# Side-chain preferences at a minibinder's interface with an EthD domain-containing protein

The starting design is a 70-residue minibinder that lays two helices against an EthD domain-containing protein from Halobacteria. All structures and outcomes described here are computational predictions, assessed at the interface rather than measured.

Target sequence: MIKQVEFLVRRDEYDHEEFVEWWQGDHADLARDLPGLKRYSTSVPTNPEAVAYDGVLELAFDDMAALEDAFDSETGQAVMADAADYIDFDAGERMIVEETVHVDER

Starting design: SELLRKEQIDLGHARGLAFQITRGIEAFSPVAGRASDMETEEFIASLKLDLRMLEIHSEAARRARELRAA

A model of the two together, with the target as the first chain:
Amino acid sequence: MIKQVEFLVRRDEYDHEEFVEWWQGDHADLARDLPGLKRYSTSVPTNPEAVAYDGVLELAFDDMAALEDAFDSETGQAVMADAADYIDFDAGERMIVEETVHVDER
Amino acid sequence: SELLRKEQIDLGHARGLAFQITRGIEAFSPVAGRASDMETEEFIASLKLDLRMLEIHSEAARRARELRAA
Repeated sequence: MIKQVEFLVRRDEYDHEEFVEWWQGDHADLARDLPGLKRYSTSVPTNPEAVAYDGVLELAFDDMAALEDAFDSETGQAVMADAADYIDFDAGERMIVEETVHVDER
Repeated sequence: SELLRKEQIDLGHARGLAFQITRGIEAFSPVAGRASDMETEEFIASLKLDLRMLEIHSEAARRARELRAA
């Protein structure tokens, strides 16, 4: 399974709480409809003042083609346009990884 | 003005992304012939995401300029 992992930094216009309210609210409602999306999580630091990032984004797809198709879609374009208003992509980090799951207990 | 400040901010983000894209290409180019198909696809996918975000910021700056001129 292919996963896009992003360490996000908010734009200067917002504080951390404003960022999280948007990110986990209306933005998540939009992004959950990405085609081919198998898992989607947003992680907020337990102590935001101790770290350089506002959050960790994880998007899982079956393969690289599914990831590319999702962001080529109309929904993908809308998600990126929405994110540009809040996220400083210049300050964050992105990694596309092959995920191996060692434990998955519910 | 508010619109001029927005234009400058979006151009700043676009410039930062252009530097990141250039550095990514420069880091990958020497090893491209040795890279696996997966490594190449990961590089291209990440590059395309950065290019789209650069385009979004550039268009936002143009829109702010047009609104200021109106």

Helix 1 of the binder follows the target's loops, placing D10, H13, L17 and Q20 against target R11, D88, F89 and D90, respectively. Helix 2 sets L49, M53, I56 and H57 on a nonpolar patch formed by target F71, M80, A84 and F89. Around this patch, binder K48 and R52 pair with target D72, while binder S46 and D50 engage target R94.

## The nonpolar patch and its neighbouring loop

The substitution I56V removes one carbon from a helix 2 side chain that rests on target M80. Versus the starting design, which is the current lead, it is predicted to bind worse. The valine touches target A81 instead, suggesting that isoleucine's extra reach helps it meet the methionine.

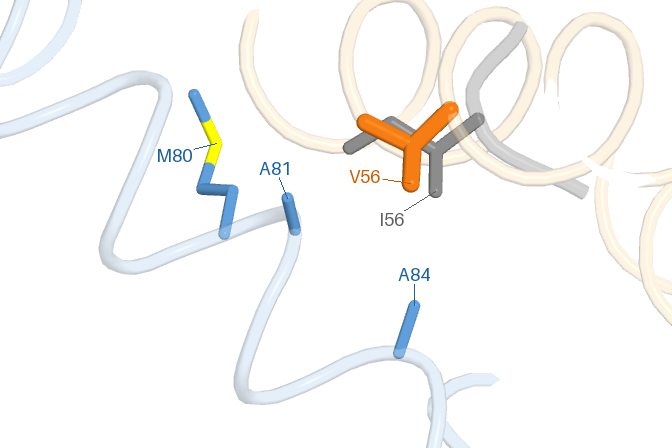
Binder I56V, with the old side chain in gray, the new one in orange, and target M80, A81 and A84 in blue. Only one of the repeated predictions is pictured each time, with dashes for its possible hydrogen bonds; the text goes by what most predictions agree on, which may be fewer bonds.

The next design combines L49Y and H57N, replacing a leucine that lies against target F71 and R94 and a histidine that meets target A84. Relative to the current lead, modelled binding deteriorates sharply. No reliable bound arrangement emerges. Tyrosine may crowd the leucine's site, or asparagine may cover the alanine poorly, but the two effects cannot be separated.

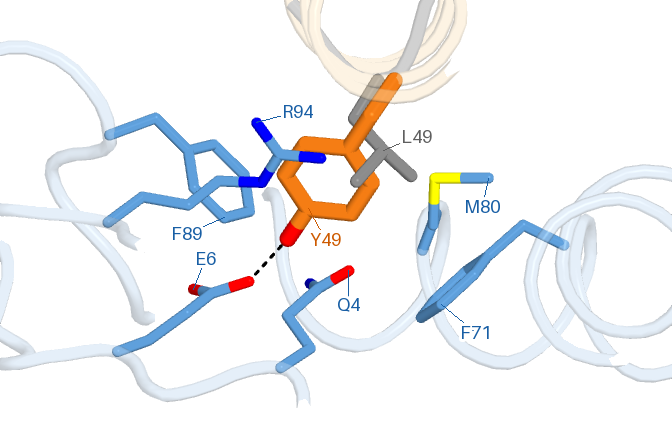
Binder L49Y among target Q4, E6, F71, M80, F89 and R94.

In helix 1, G16P replaces a glycine that only grazes target D90. Carrying it, the design is expected to be a much weaker binder than the current lead. Its placement on the target becomes uncertain. Proline lacks the backbone amide hydrogen that helical bonding requires, so it probably distorts the helix beside binder L17.

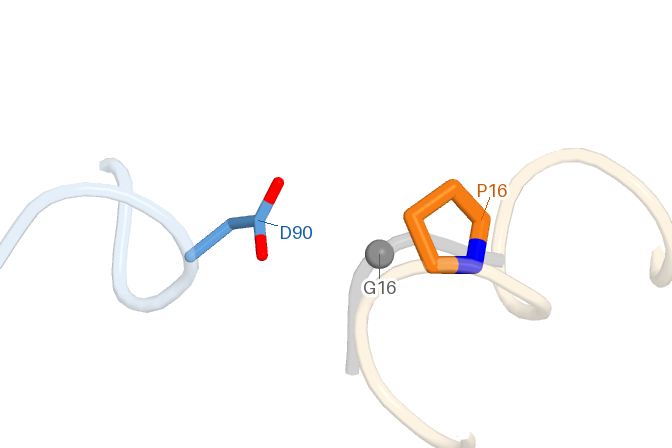
Binder G16P near target D90, with the variant overlaid on the earlier design's pose.

K48R and M53H together alter a lysine that pairs with target D72 and a methionine that spans target M80, A84 and F89. The variant's predicted affinity decreases, and its binding mode is unresolved. Since arginine retains the positive charge, the rigid, more polar histidine in a nonpolar site is the likelier cause, although neither substitution is tested alone.

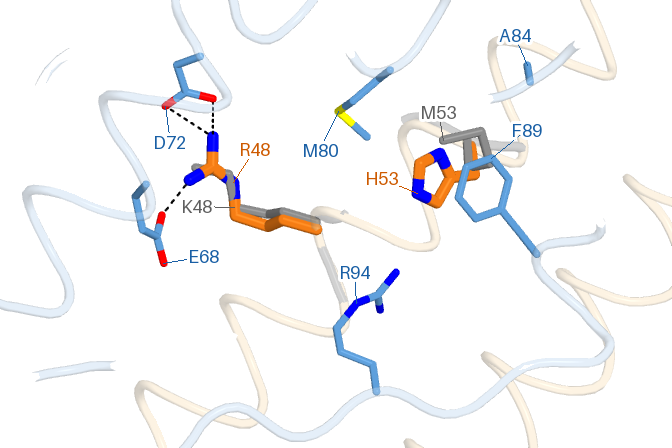
Binder M53H and K48R with target E68, D72, M80, A84, F89 and R94.

## Helix 2 along target E68, F71 and I96

I44R puts a positive charge on helix 2 where the isoleucine has no consistent contact with the target. Versus the current lead, this design is computed to bind better. The arginine forms a salt bridge with target E68, plausibly because it is long enough to reach an acid that isoleucine cannot use. Elsewhere, binder L17 gains contact with target D90 and binder L49 with target M80, while the bridge from binder D10 to target R11 is lost. I44R is carried forward.

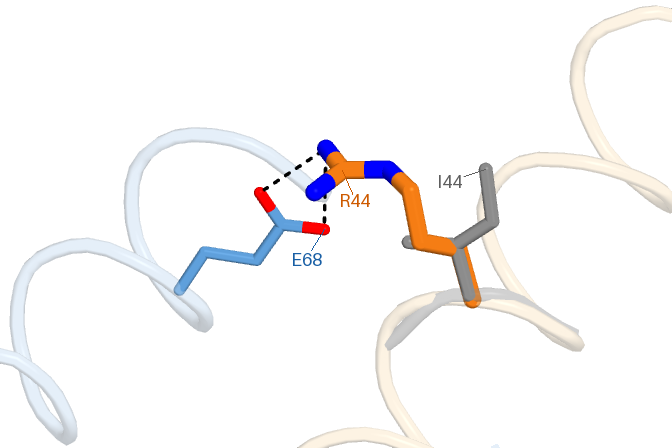
Binder I44R beside target E68.

A45I enlarges the adjacent alanine, which sits against target E68. Relative to the current lead, predicted binding deteriorates greatly. The complex cannot be modelled with confidence, so there are no contacts to explain why isoleucine fares poorly in this background.

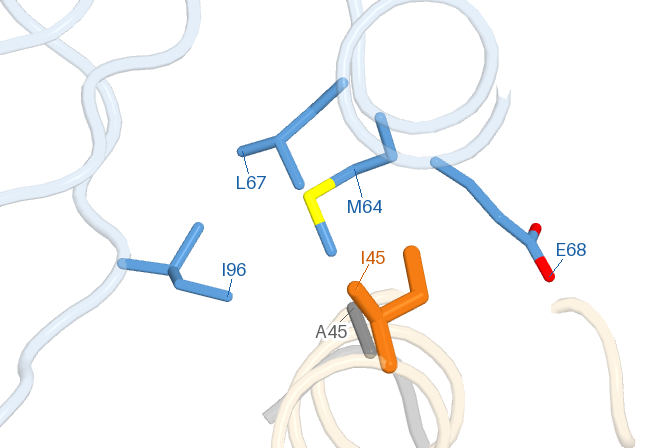
Binder A45I with target M64, L67, E68 and I96.

The following design pairs I9T with L49K. Binder I9 only brushes target R11 and E13, whereas L49 now nestles among target F71, M80 and R94. With both substitutions, the binder is expected to be far weaker than the current lead, and it finds no well-defined position. Burying a lysine among nonpolar groups and beside an arginine is probably costly, though the threonine may contribute.

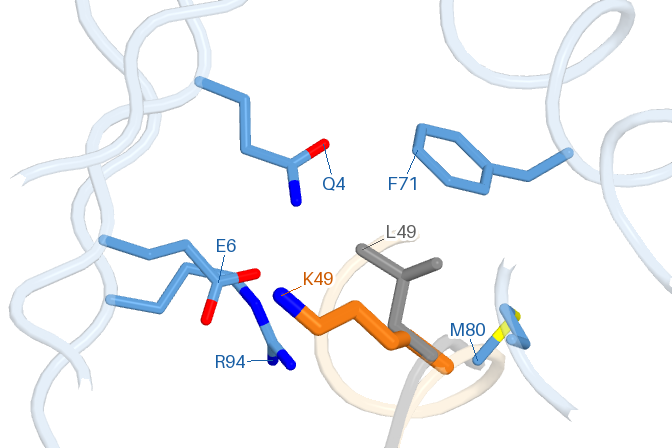
Binder L49K, overlaid on the earlier design's pose, with target Q4, E6, F71, M80 and R94.

E42D shortens a helix 2 glutamate that leans on I96, in a strand of the target. Computed affinity falls steeply, and no dependable pose is found. Because the charge is unchanged, the loss may reflect aspartate's shorter reach or its lower tendency to form a helix.

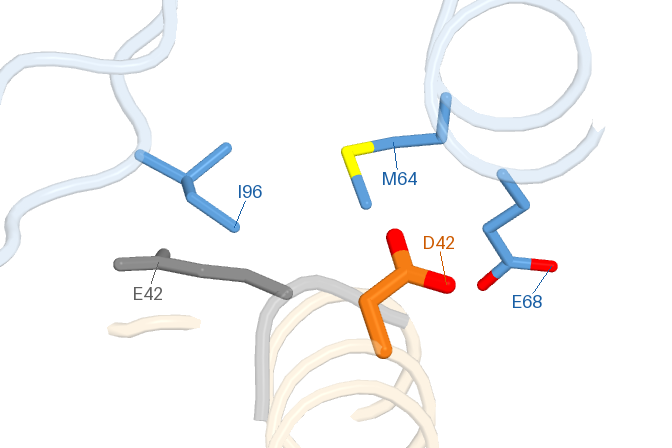
Binder E42D, overlaid on the earlier design's pose, with target M64, E68 and I96.

## The loop contacts and the flanks of helix 2

D10E lengthens a helix 1 aspartate that, in the current lead, scarcely reaches target R11. The design is predicted to bind better than that lead. Glutamate restores the salt bridge with R11, apparently outweighing both its proximity to the like-charged target D85 and the loss of contact between binder L17 and target D90. The current lead now carries D10E and I44R.

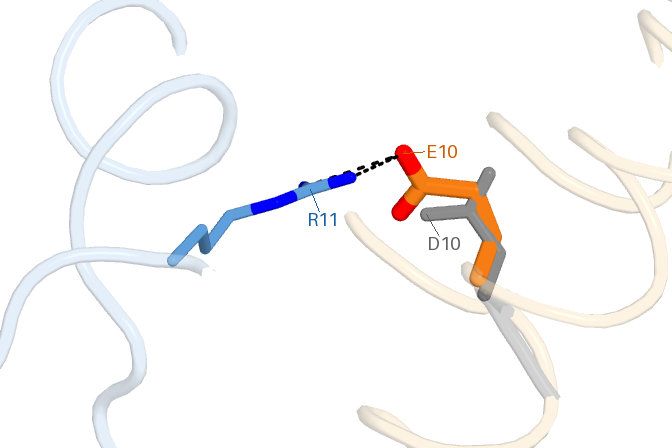
Binder D10E beside target R11.

I9H and I56M replace two isoleucines, the first at the fringe of target R11 and E13, the second against target M80 and A81. Relative to the current lead, modelled binding deteriorates severely. No trustworthy pose remains to show which substitution is responsible. Taken with I56V, the result is compatible with a preference for isoleucine's shape at position 56, but does not establish it.

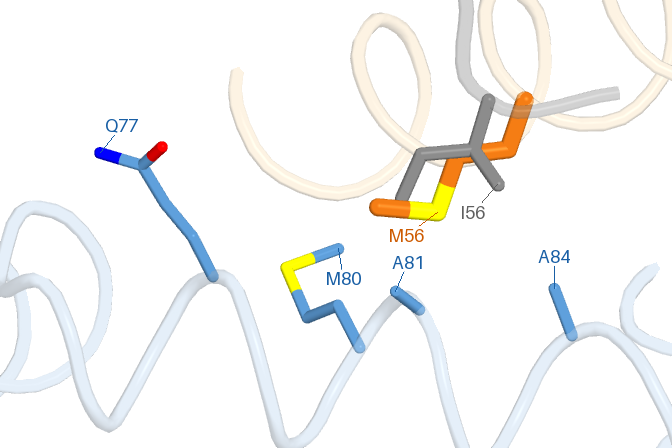
Binder I56M with target Q77, M80, A81 and A84.

Another design combines Q20K in helix 1 with A45I in helix 2. In the current lead, the glutamine only skims target F89, D90 and G92, and the alanine makes marginal contact with target M64, L67, E68 and I96. Carrying both substitutions, the binder is expected to be much stronger than that lead. K20 donates a hydrogen bond to the backbone of target F89, despite lying near the positive target R94. I45 fits against target M64 and E68, and binder K48 gains a salt bridge with E68.

Both substitutions are carried forward. A45I fares very poorly in the earlier design that lacks D10E and Q20K, so its effect seems to depend on context. Better anchoring of helix 1 may allow the larger side chain to settle, but neither member of the pair can be credited alone.

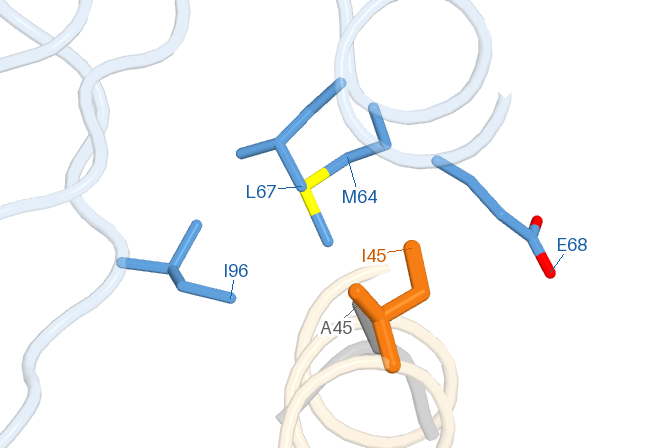
Binder A45I among target M64, L67, E68 and I96.

## The polar contacts around the patch

E42A trims the glutamate lying on target I96 to a methyl group. The variant's predicted affinity drops greatly, and its position on the target is poorly defined. Alanine favors helices, so helix stability is unlikely to account for both this result and E42D. Their shared feature is a shorter side chain, which suggests that reaching I96 matters.

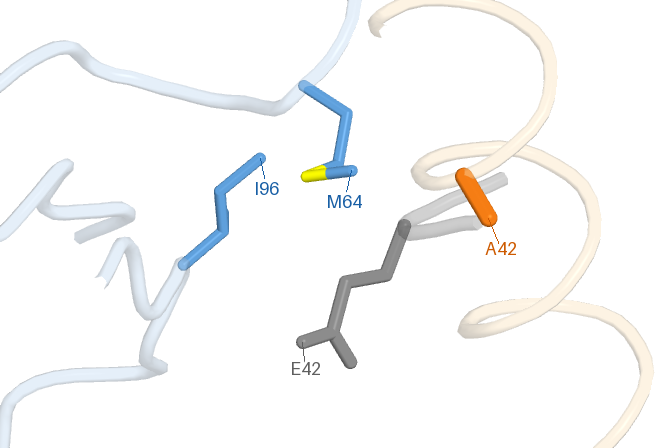
Binder E42A, overlaid on the earlier design's pose, with target M64 and I96.

R52F replaces a helix 2 arginine that hydrogen-bonds to the backbone of target F71, pairs with target D72 and rests on target M80. Versus the current lead, it is computed to bind far worse. Phenylalanine keeps the M80 contact but can make neither polar interaction, which probably explains the loss. Helix 1 contacts also shift: binder R5 and K6 bridge to target E13 and D85, respectively, and binder I9 meets target R11, while binder E10 and H13 lose their hold on it.

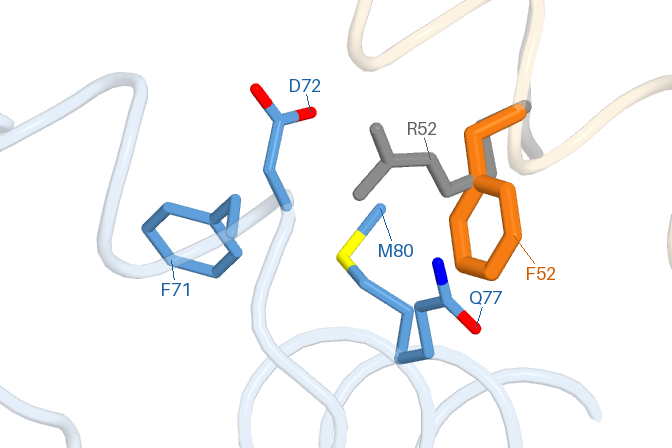
Binder R52F with target F71, D72, Q77 and M80.

S46E and R52W change that same arginine together with a serine that binds target R94 through backbone and side-chain hydrogen bonds. Relative to the current lead, predicted binding deteriorates sharply, leaving no credible pose. Tryptophan, like phenylalanine, cannot form a salt bridge with target D72, and glutamate may be too long for the serine's site. Their separate contributions are unknown.

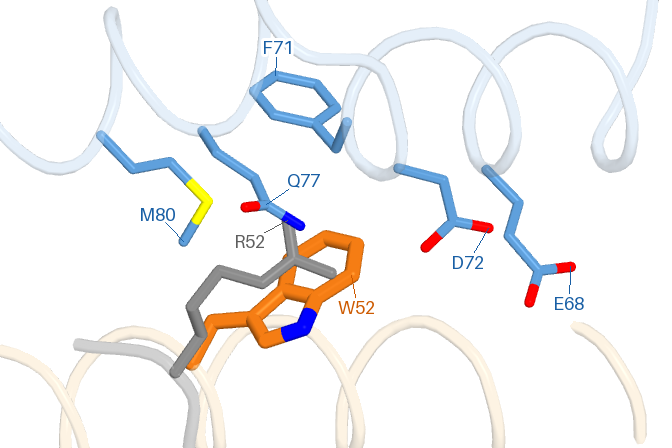
Binder R52W with target E68, F71, D72, Q77 and M80.

E10Q neutralizes the helix 1 glutamate that pairs with target R11 and lies close to target D85. With this substitution, the binder is expected to be weaker than the current lead. Glutamine hydrogen-bonds to D85 but gives up the salt bridge. Binder H13 and H57 gain hydrogen bonds to target R11, binder I45 reaches target I96, and H13 leaves target D88. The charge pair appears to be worth more than these replacements.

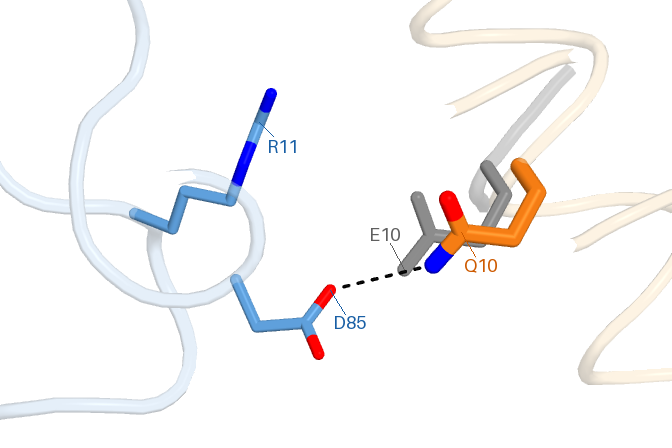
Binder E10Q with target R11 and D85.

S46Y puts an aromatic ring in place of the serine that hydrogen-bonds to target R94. Modelled affinity decreases greatly. The tyrosine lies along target R94, M95 and I96 and bonds to the I96 backbone, but the hydrogen bonds to R94 disappear. Binder E41 also replaces M38 against target M64. A small residue probably lets the helix approach the strand closely, an advantage that broader contact does not recover.

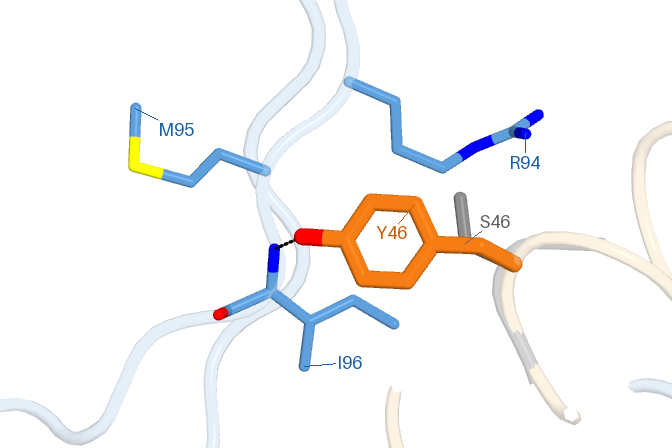
Binder S46Y with target R94, M95 and I96.

R44Y exchanges the arginine paired with target E68 for a tyrosine. Versus the current lead, the design is predicted to bind worse. Tyrosine makes only glancing contact with E68, and new contacts from binder E41 to target M64 and from binder I45 to target I96 do not appear to compensate. As both isoleucine and tyrosine rank below arginine, charge seems to matter more here than bulk.

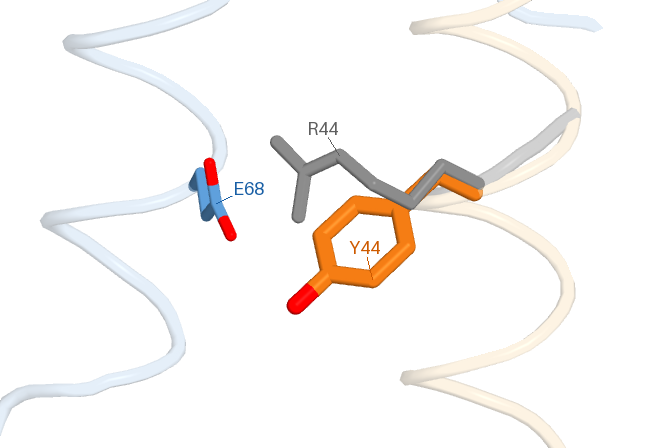
Binder R44Y beside target E68.

## The interface as a whole

The best design overall carries D10E, Q20K, I44R and A45I. Its interface is modelled with confidence, and it is predicted to bind far better than the starting design.

Final sequence: SELLRKEQIELGHARGLAFKITRGIEAFSPVAGRASDMETEEFRISLKLDLRMLEIHSEAARRARELRAA

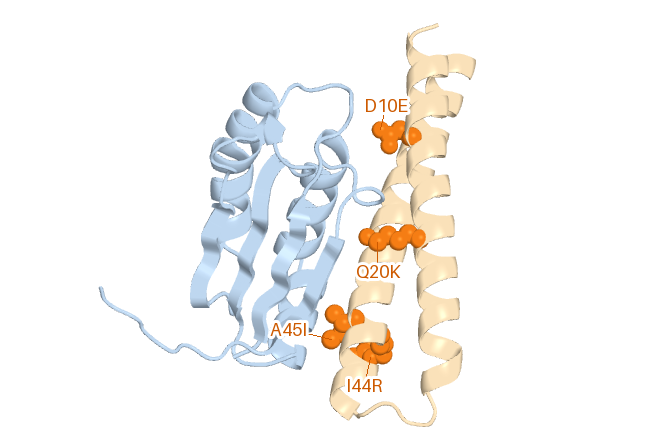
The final complex, with the target in pale blue, the binder in pale orange, and side chains that differ from the start as orange spheres.

The predictions favor a nonpolar centre on helix 2, with leucine at 49, methionine at 53 and isoleucine at 56 covering target F71, M80, A84 and F89. Around it, they favor complementary charges on side chains long enough to reach their partners: binder R44, K48 and R52 facing target E68 and D72, and binder E10 facing target R11. Along the target's strand, the preferred binder keeps a small serine at 46 and an aspartate at 50 for target R94, and a full-length glutamate at 42 for target I96. Lysine at 20 and isoleucine at 45 are favored as a pair, in a design that already has E10 and R44.

The same predictions argue against proline within helix 1, shorter side chains at 42 or 56, bulk at 46, and loss of charge at 10, 44 or 52. Polar or charged replacements in the nonpolar centre also look unfavorable, although that evidence comes only from designs with paired substitutions.